User: The target is a bacterial polyketide cyclase: MPRKNPVTPEDSQPRSIVEAYHRAWTGGDVETAMAFVADDVSCRAPGVDLHGKSEYEQFIGGFAPRLTGLVDIASFADGNRVALFYCPQTAVADAAPVAECFTVEGGKIVDSVLIFDRLSFAPPADKA

The starting minibinder is: SKKLPPKILKALVLMFVSSREIYARMASIEDEDEAVDYILEKLKKALGDKVDEDDAREMIREQWREVKAAQ

Folding the sequences together gives this model.
């Protein structure tokens, strides 16, 4: 018998949408990921606010090529809110966590917030 | 379209206070209410109006007390 309880009806669609989005862009397919994002999406991330699907796509598309691996930590869903916690691995980071909190409406991501420590993903300072 | 559910908010608070910058600043503040106010204002900047302030204060206070007890 599977250990995990079945997903409740109010959790299933928003979580599925966010997980498909996450799998697509972290697997290198940003274009498919954007199919789950609303045209008028708002996103807040450290140091930047993004408005609209084009800015959102440029932000994720700029980061996605840096991935060398991924460690998923946890996911939470409650109604139309979904949170993912994971460690994107890059040349400079392998254990730095990121949280993404999504709001899903009408089958699309309409809002997201990213929380991460910018210094953990910055290149090391070279000697000047 | 409202405040974050408590389960999600708690996970975010735990991650937020564990970040290098926030942890260092939180550990340096001696007054509990000052520390809670500092962390709450940073959290509100990150999450906007999604933060239930009463819930967040309690969660942050618990984390600050754990950090101080470990010092």
């Amino acid at each position: 018998m599977p250990r995990k309880n079945p997903v409740t009806p109010e959790d299933s669609q928003p979580r599925s949408i966010v997980e498909a989005y996450h799998r697509a862009w972290t697997g290198g397919d940003v274009e498919t990921a954007m199919a789950f994002v609303a045209d008028d999406v708002s996103c807040r991330a450290p140091g930047v606010d993004l408005h609209g699907k084009s800015e959102y796509e440029q932000f994720i598309g700029g980061f996605a090529p840096r991935l060398t691996g991924l460690v998923d930590i946890a996911s939470f869903a409650d109604g139309n809110r979904v949170a993912l916690f994971y460690c994107p691995q890059t040349a400079v980071a392998d254990a730095a966590p990121v949280a993404e909190c999504f709001t899903v409406e009408g089958g699309k991501i309409v809002d997201s917030v990213l929380i991460f420590d910018r210094l953990s993903f910055a290149p090391p300072a070279d000697k000047a | 379209s409202k405040k974050l559910p408590p389960k999600i908010l708690k996970a975010l608070v735990l991650m937020f206070v564990s970040s290098r910058e926030i942890y260092a600043r939180m550990a340096s503040i001696e007054d509990e209410d000052e520390a809670v106010d500092y962390i709450l204002e940073k959290l509100k900047k990150a999450l906007g109006d999604k933060v239930d302030e009463d819930d967040a204060r309690e969660m942050i206070r618990e984390q600050w007390r754990e950090v101080k007890a470990a010092q």

Where do they meet?

Advisor: All structures and binding outcomes here are computed, not measured. The binder's first helix lies across target strands bearing Phe76, Phe85, Cys101 and Ile115. Its third helix reaches target Arg44 and Val113, and its second sits near target Asp117. Each variant is made from, and compared with, the best design so far: the template.

User: Would p.Lys7Phe/p.Arg20Tyr be worth keeping?

Advisor: No, predicted binding declines sharply. Binder Lys7 has no steady contact, and Arg20 only grazes target Asp117, Leu119 and Ser120. The variant cannot be placed reliably, so contacts cannot say which new aromatic is responsible.

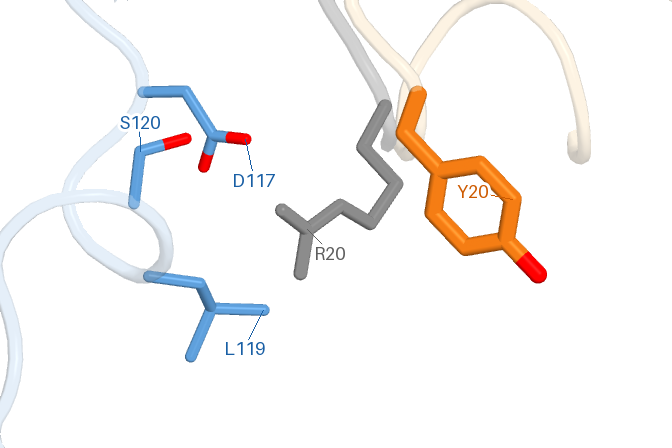
The p.Arg20Tyr swap overlaid on the template's pose, with the old side chain gray, the new orange, and target Asp117, Leu119 and Ser120 blue. These views use one predicted model apiece and draw its polar contacts as dashes; only those that persist from model to model count as bonds in the text.

User: Would p.Val13Phe/p.Ser18Pro/p.Arg20Pro be a gain or a loss?

Advisor: A predicted loss. None of the original residues holds the target firmly, and no dependable binding arrangement emerges. Both prolines enter helices and may disrupt backbone hydrogen bonding, though no swap is isolated.

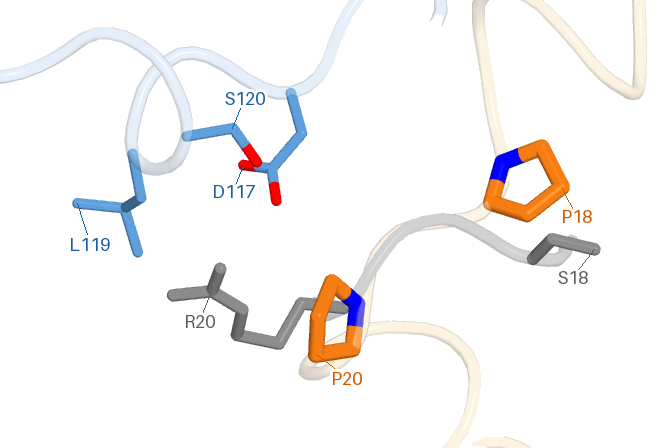
The p.Ser18Pro/p.Arg20Pro swaps overlaid on the template's pose, near target Asp117, Leu119 and Ser120.

User: Choose one label for p.Leu12Ala: beneficial, detrimental or neutral.

Advisor: Strongly detrimental, as modelled. Leu12, in the binder's first helix, nestles against target Phe85, Cys101 and Ile115. The variant's placement is uncertain; alanine probably leaves this hydrophobic patch underfilled.

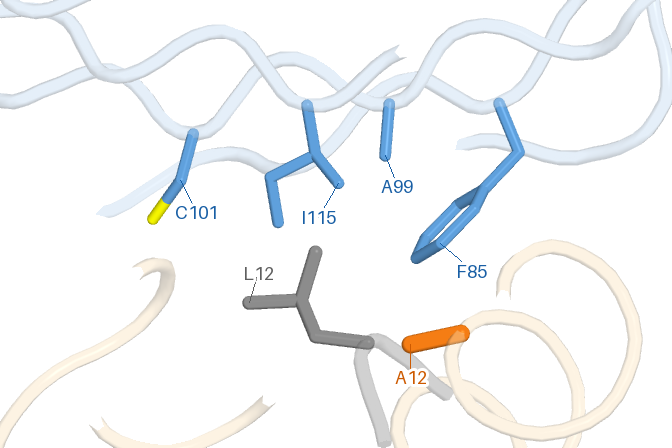
The p.Leu12Ala swap beside target Phe85, Ala99, Cys101 and Ile115.

User: Is p.Ala11Ser likely to hurt the interaction?

Advisor: Yes, it is predicted to hurt. Binder Ala11 rests on target Phe76 and Phe85, while the serine variant has no trustworthy placement. A hydroxyl may be poorly satisfied against those nonpolar rings.

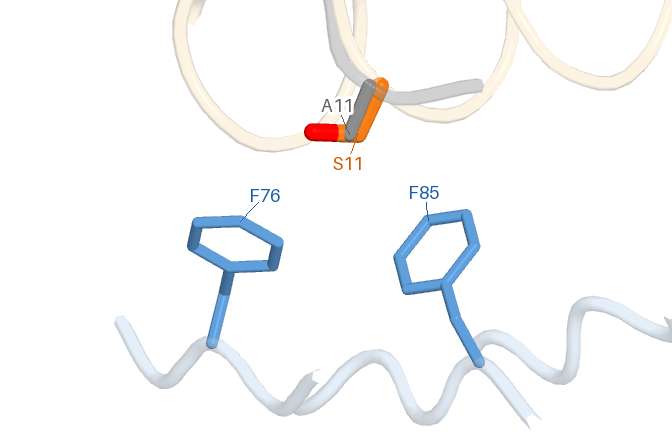
The p.Ala11Ser swap beside target Phe76 and Phe85.

User: If p.Ile8Val were adopted, would it be worth keeping?

Advisor: No, computed binding falls steeply. Binder Ile8 leans on target Arg81 and Ala83, and with valine the binding arrangement becomes unclear. Losing one carbon may loosen the fit, and valine also favors helices less.

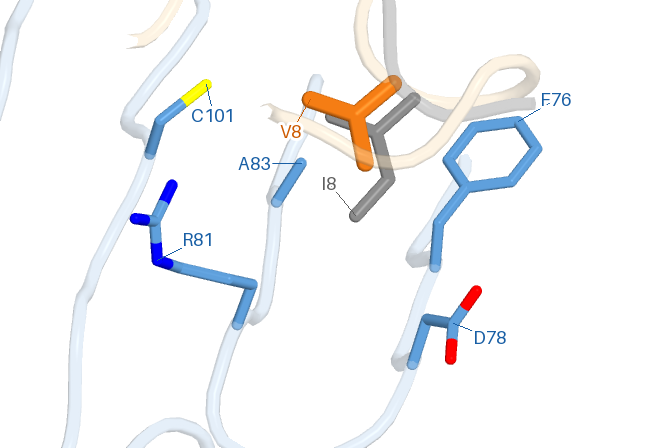
The p.Ile8Val swap overlaid on the template's pose, near target Phe76, Arg81 and Ala83.

User: Is p.Ala11Trp/p.Val13Leu/p.Asp52Asn a gain or a loss?

Advisor: A predicted gain, and it becomes the template. Binder Trp11 keeps target Phe76 and Phe85 and adds Ala74, plausibly because its broad ring covers more nonpolar surface. Binder positions 13 and 52 lack steady contacts before and after, but their contributions cannot be separated out.

Elsewhere, binder Ser19 and Arg20 engage target Asp117, and Arg20 settles against target Leu119. Binder Pro5 and Ile8 release target Arg81.

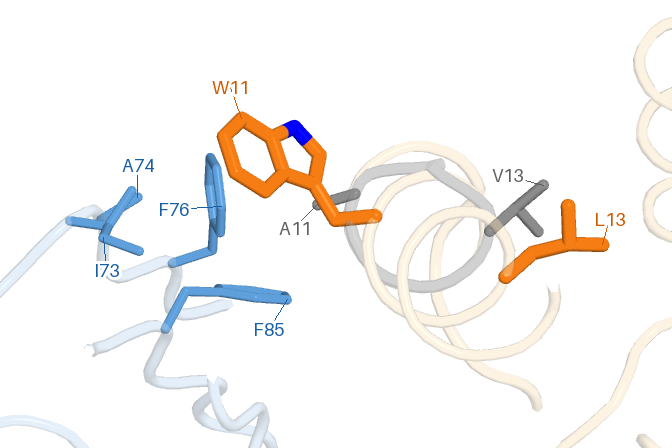
The p.Ala11Trp/p.Val13Leu swaps with target Ile73, Ala74, Phe76 and Phe85.

User: Is p.Arg20Lys/p.Leu47Asn/p.Lys50Ile beneficial, detrimental or neutral?

Advisor: Highly detrimental in the prediction. Binder Arg20 has a salt bridge to target Asp117 and a hydrogen bond to target Ser120; lysine holds neither. In the binder's third helix, position 47 leaves target Val113 and Ile115 for Arg44, Ala45 and Pro46. Binder loop position 50 trades its salt bridge with target Asp111 for packing against Cys101, Val113 and Ile115. The whole binder shifts, so blame cannot be assigned to one swap.

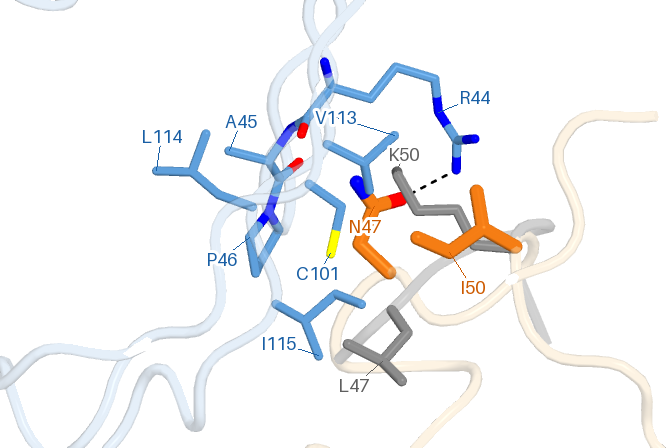
The p.Leu47Asn/p.Lys50Ile swaps, with the old binder overlaid on the new pose, near target Arg44, Pro46, Cys101, Val113 and Ile115.

User: Would p.Leu12Phe/p.Arg20Glu hurt the interaction?

Advisor: Yes, weaker binding is expected. Binder Phe12 keeps leucine's partners and adds target Ala99, Glu100 and Val113, but binder Glu20 loses arginine's bonds and merely brushes target Asp117. Charge repulsion, crowding by the ring, or both could be responsible.

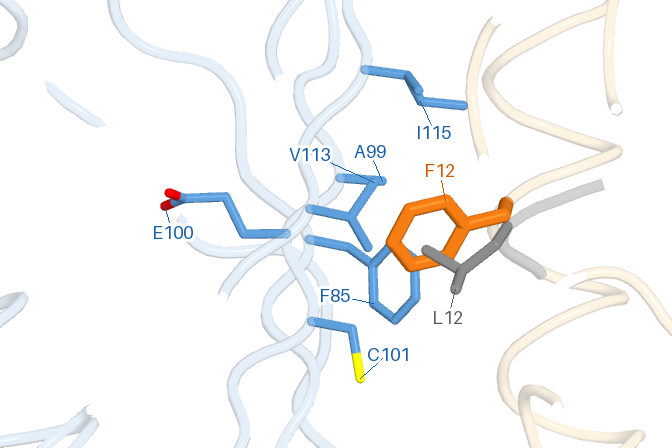
The p.Leu12Phe swap among target Phe85, Ala99, Glu100, Cys101, Val113 and Ile115.

User: Is p.Ala46Leu worth keeping for binding purposes?

Advisor: Yes, predicted binding improves greatly, making this the template. Ala46, in the binder's third helix, hardly reaches target Arg44 and Val113, whereas leucine packs against target Arg44 and Ala45. The longer nonpolar chain seems to fill unused space, outweighing lost contacts from binder Ile8 to target Ala83 and binder Leu47 to target Ile115.

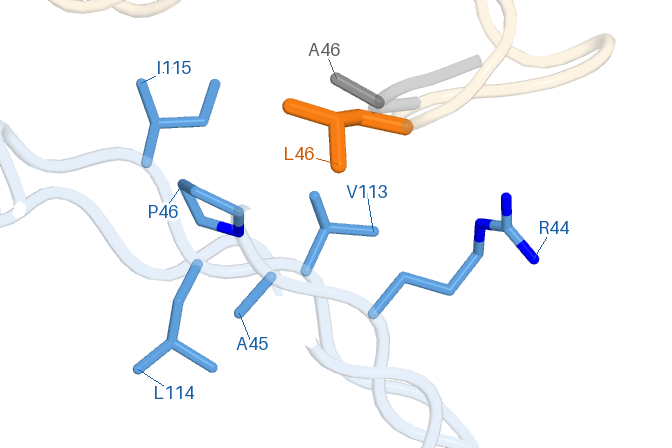
The p.Ala46Leu swap near target Arg44, Ala45 and Val113.

User: Would p.Pro5Ser/p.Leu12Tyr be a gain or a loss?

Advisor: A large computed loss. Binder loop residue Pro5 touches target Asp78, and serine does not. Binder Tyr12 reaches more of the target than leucine, even hydrogen bonding to the backbone of target Glu100. Burying a bulky, polar ring may be costly, as may losing proline's rigidity.

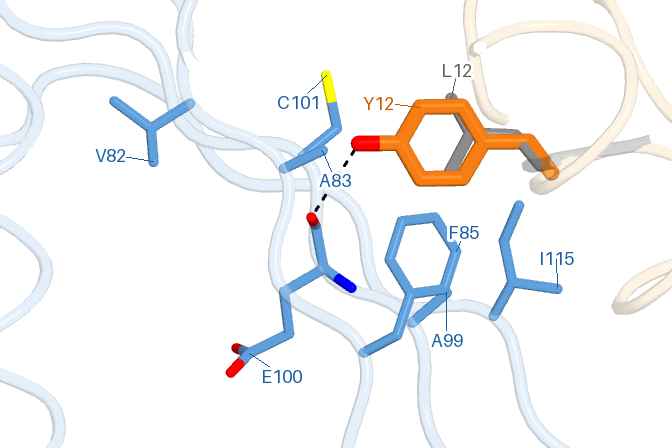
The p.Leu12Tyr swap among target Ala83, Phe85, Glu100, Cys101 and Ile115.

User: Which label fits p.Lys2Pro/p.Arg20Lys: beneficial, detrimental or neutral?

Advisor: Detrimental, by prediction. Binder position 2 keeps its backbone hydrogen bond to target Arg81. Binder Lys20 still touches target Asp117 but lacks the salt bridge and the contacts with target Leu119 and Ser120. Arginine's branched tip may offer more than charge alone, although the proline could also contribute.

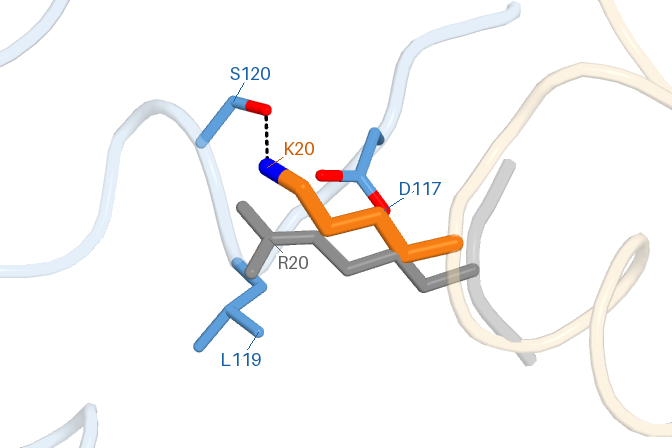
The p.Arg20Lys swap beside target Asp117, Leu119 and Ser120.

User: Is p.Leu46Glu likely to harm binding?

Advisor: Yes, modelled binding weakens. Binder Glu46 makes a backbone hydrogen bond to target Arg44 but gives up leucine's packing on target Arg44 and Ala45. Despite the nearby positive charge, this spot appears to prefer nonpolar contact.

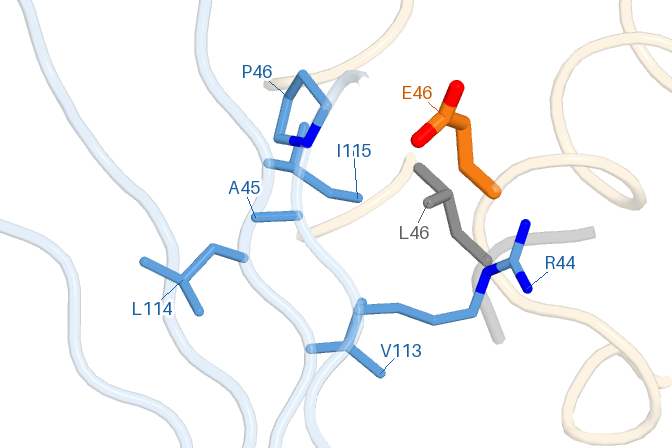
The p.Leu46Glu swap near target Arg44, Ala45 and Val113.

User: Would p.Leu4Ser/p.Leu46Met be worth adopting?

Advisor: No, predicted binding drops a long way. Binder loop residue Leu4 skims target Arg81 and Cys101, while serine hydrogen bonds to that arginine. Binder Met46 keeps target Ala45 but replaces packing on target Arg44 with a backbone hydrogen bond. Losing either leucine could explain the drop.

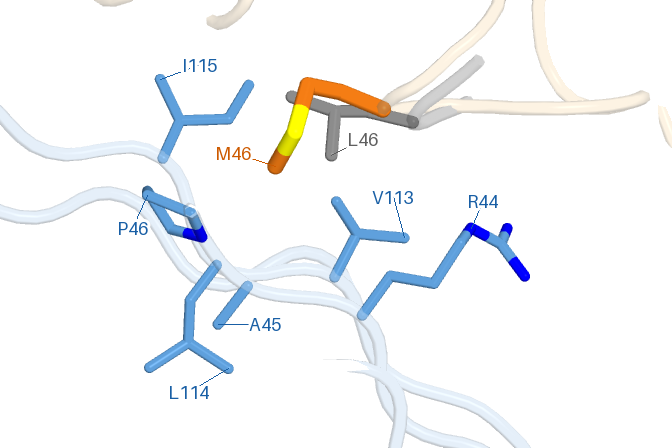
The p.Leu46Met swap near target Arg44, Ala45 and Val113.

User: Is p.Lys7Ser/p.Gln63Glu a gain or a loss?

Advisor: A computed gain, and both swaps join the template. Binder Lys7, which now lies against target Phe76, loses that contact as serine. Position 63, in the binder's fourth helix, has no steady contact either way. Binder Trp11 picks up target Arg3, but the contacts do not clearly explain the improvement.

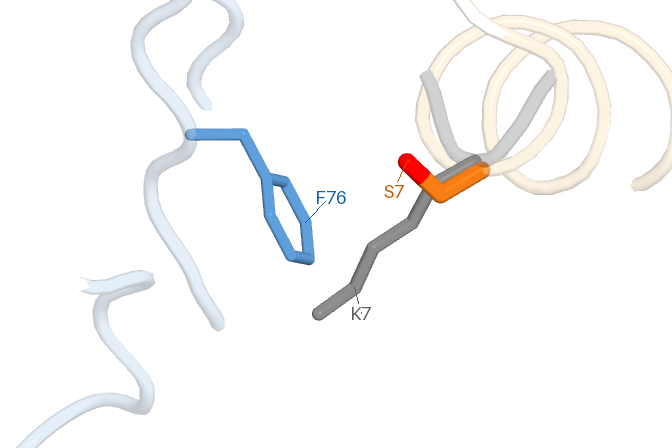
The p.Lys7Ser swap beside target Phe76.

User: Label p.Leu12Tyr/p.Lys45Trp: beneficial, detrimental or neutral?

Advisor: Severely detrimental, as modelled. Binder Leu12 occupies its hydrophobic patch, while binder Lys45 only grazes target Arg44. The variant has no reliable placement. Tyrosine again accompanies a large loss, suggesting a poor fit, though neither case isolates it.

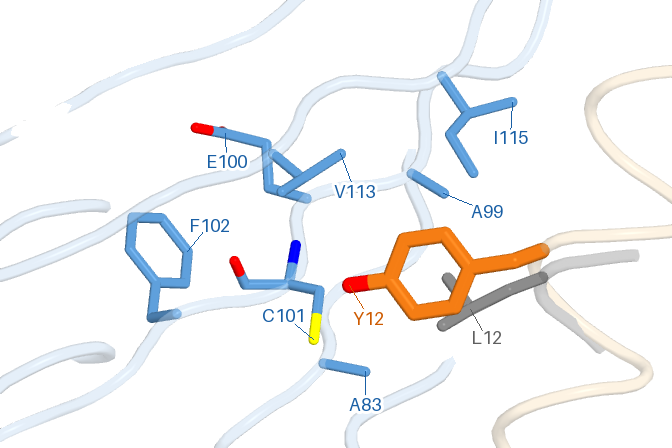
The p.Leu12Tyr swap overlaid on the template's pose, near target Ala99, Cys101 and Ile115.

User: Is p.Lys2Glu/p.Glu21Ala likely to hurt?

Advisor: Yes, it is expected to hurt badly. Salt bridges vanish between binder Lys2 and target Asp78, and between binder Glu21 and target Arg118. Binder Glu2 retains the backbone bond to target Arg81 but may repel the aspartate. Binder Trp11 also loses target Arg3 and Ile73. Either swap could matter.

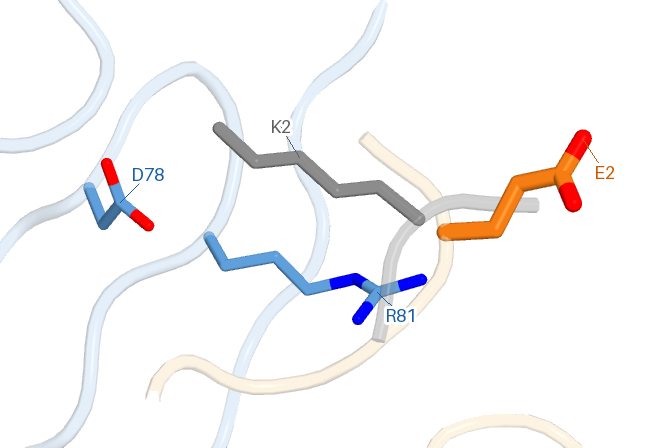
The p.Lys2Glu swap beside target Asp78 and Arg81.

User: Which design is best overall?

Advisor: The one carrying p.Lys7Ser/p.Ala11Trp/p.Val13Leu/p.Ala46Leu/p.Asp52Asn/p.Gln63Glu. Its predicted binding is far better than the starting design's, and its interface is modelled with confidence.

Its sequence is: SKKLPPSILKWLLLMFVSSREIYARMASIEDEDEAVDYILEKLKKLLGDKVNEDDAREMIREEWREVKAAQ

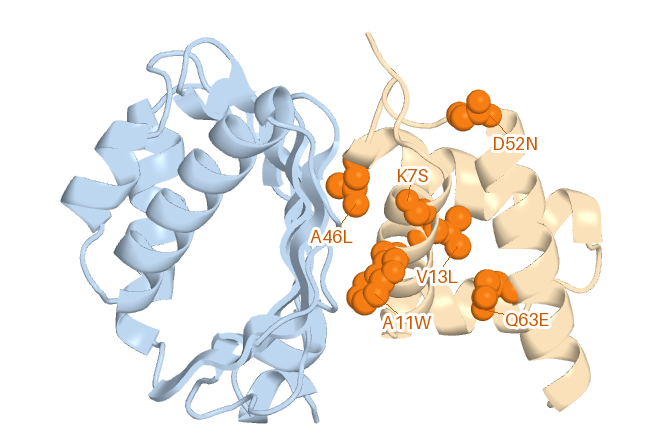
The final complex, with the target pale blue, the binder pale orange and side chains that differ from the start as orange spheres.

User: What does this target want from a binder?

Advisor: The predictions favor a nonpolar helix face: binder Ile8 and Trp11 on target Phe76, binder Leu12 and Met15 on target Phe85 and Ile115, and binder Phe16 alongside. They also favor leucine at binder position 46 against target Arg44 and Ala45, the only gain traced to a single swap.

Around that core, they favor complementary charges, pairing binder Lys2, Arg20, Glu21 and Lys50 with target Asp78, Asp117, Arg118 and Asp111, respectively, though that evidence comes from combined swaps.

They disfavor shrinking binder Ile8 or Leu12, serine at 11 and glutamate at 46, and, less certainly, aromatics at 12 and prolines in helices. A side chain that touches more of the target does not necessarily improve predicted binding.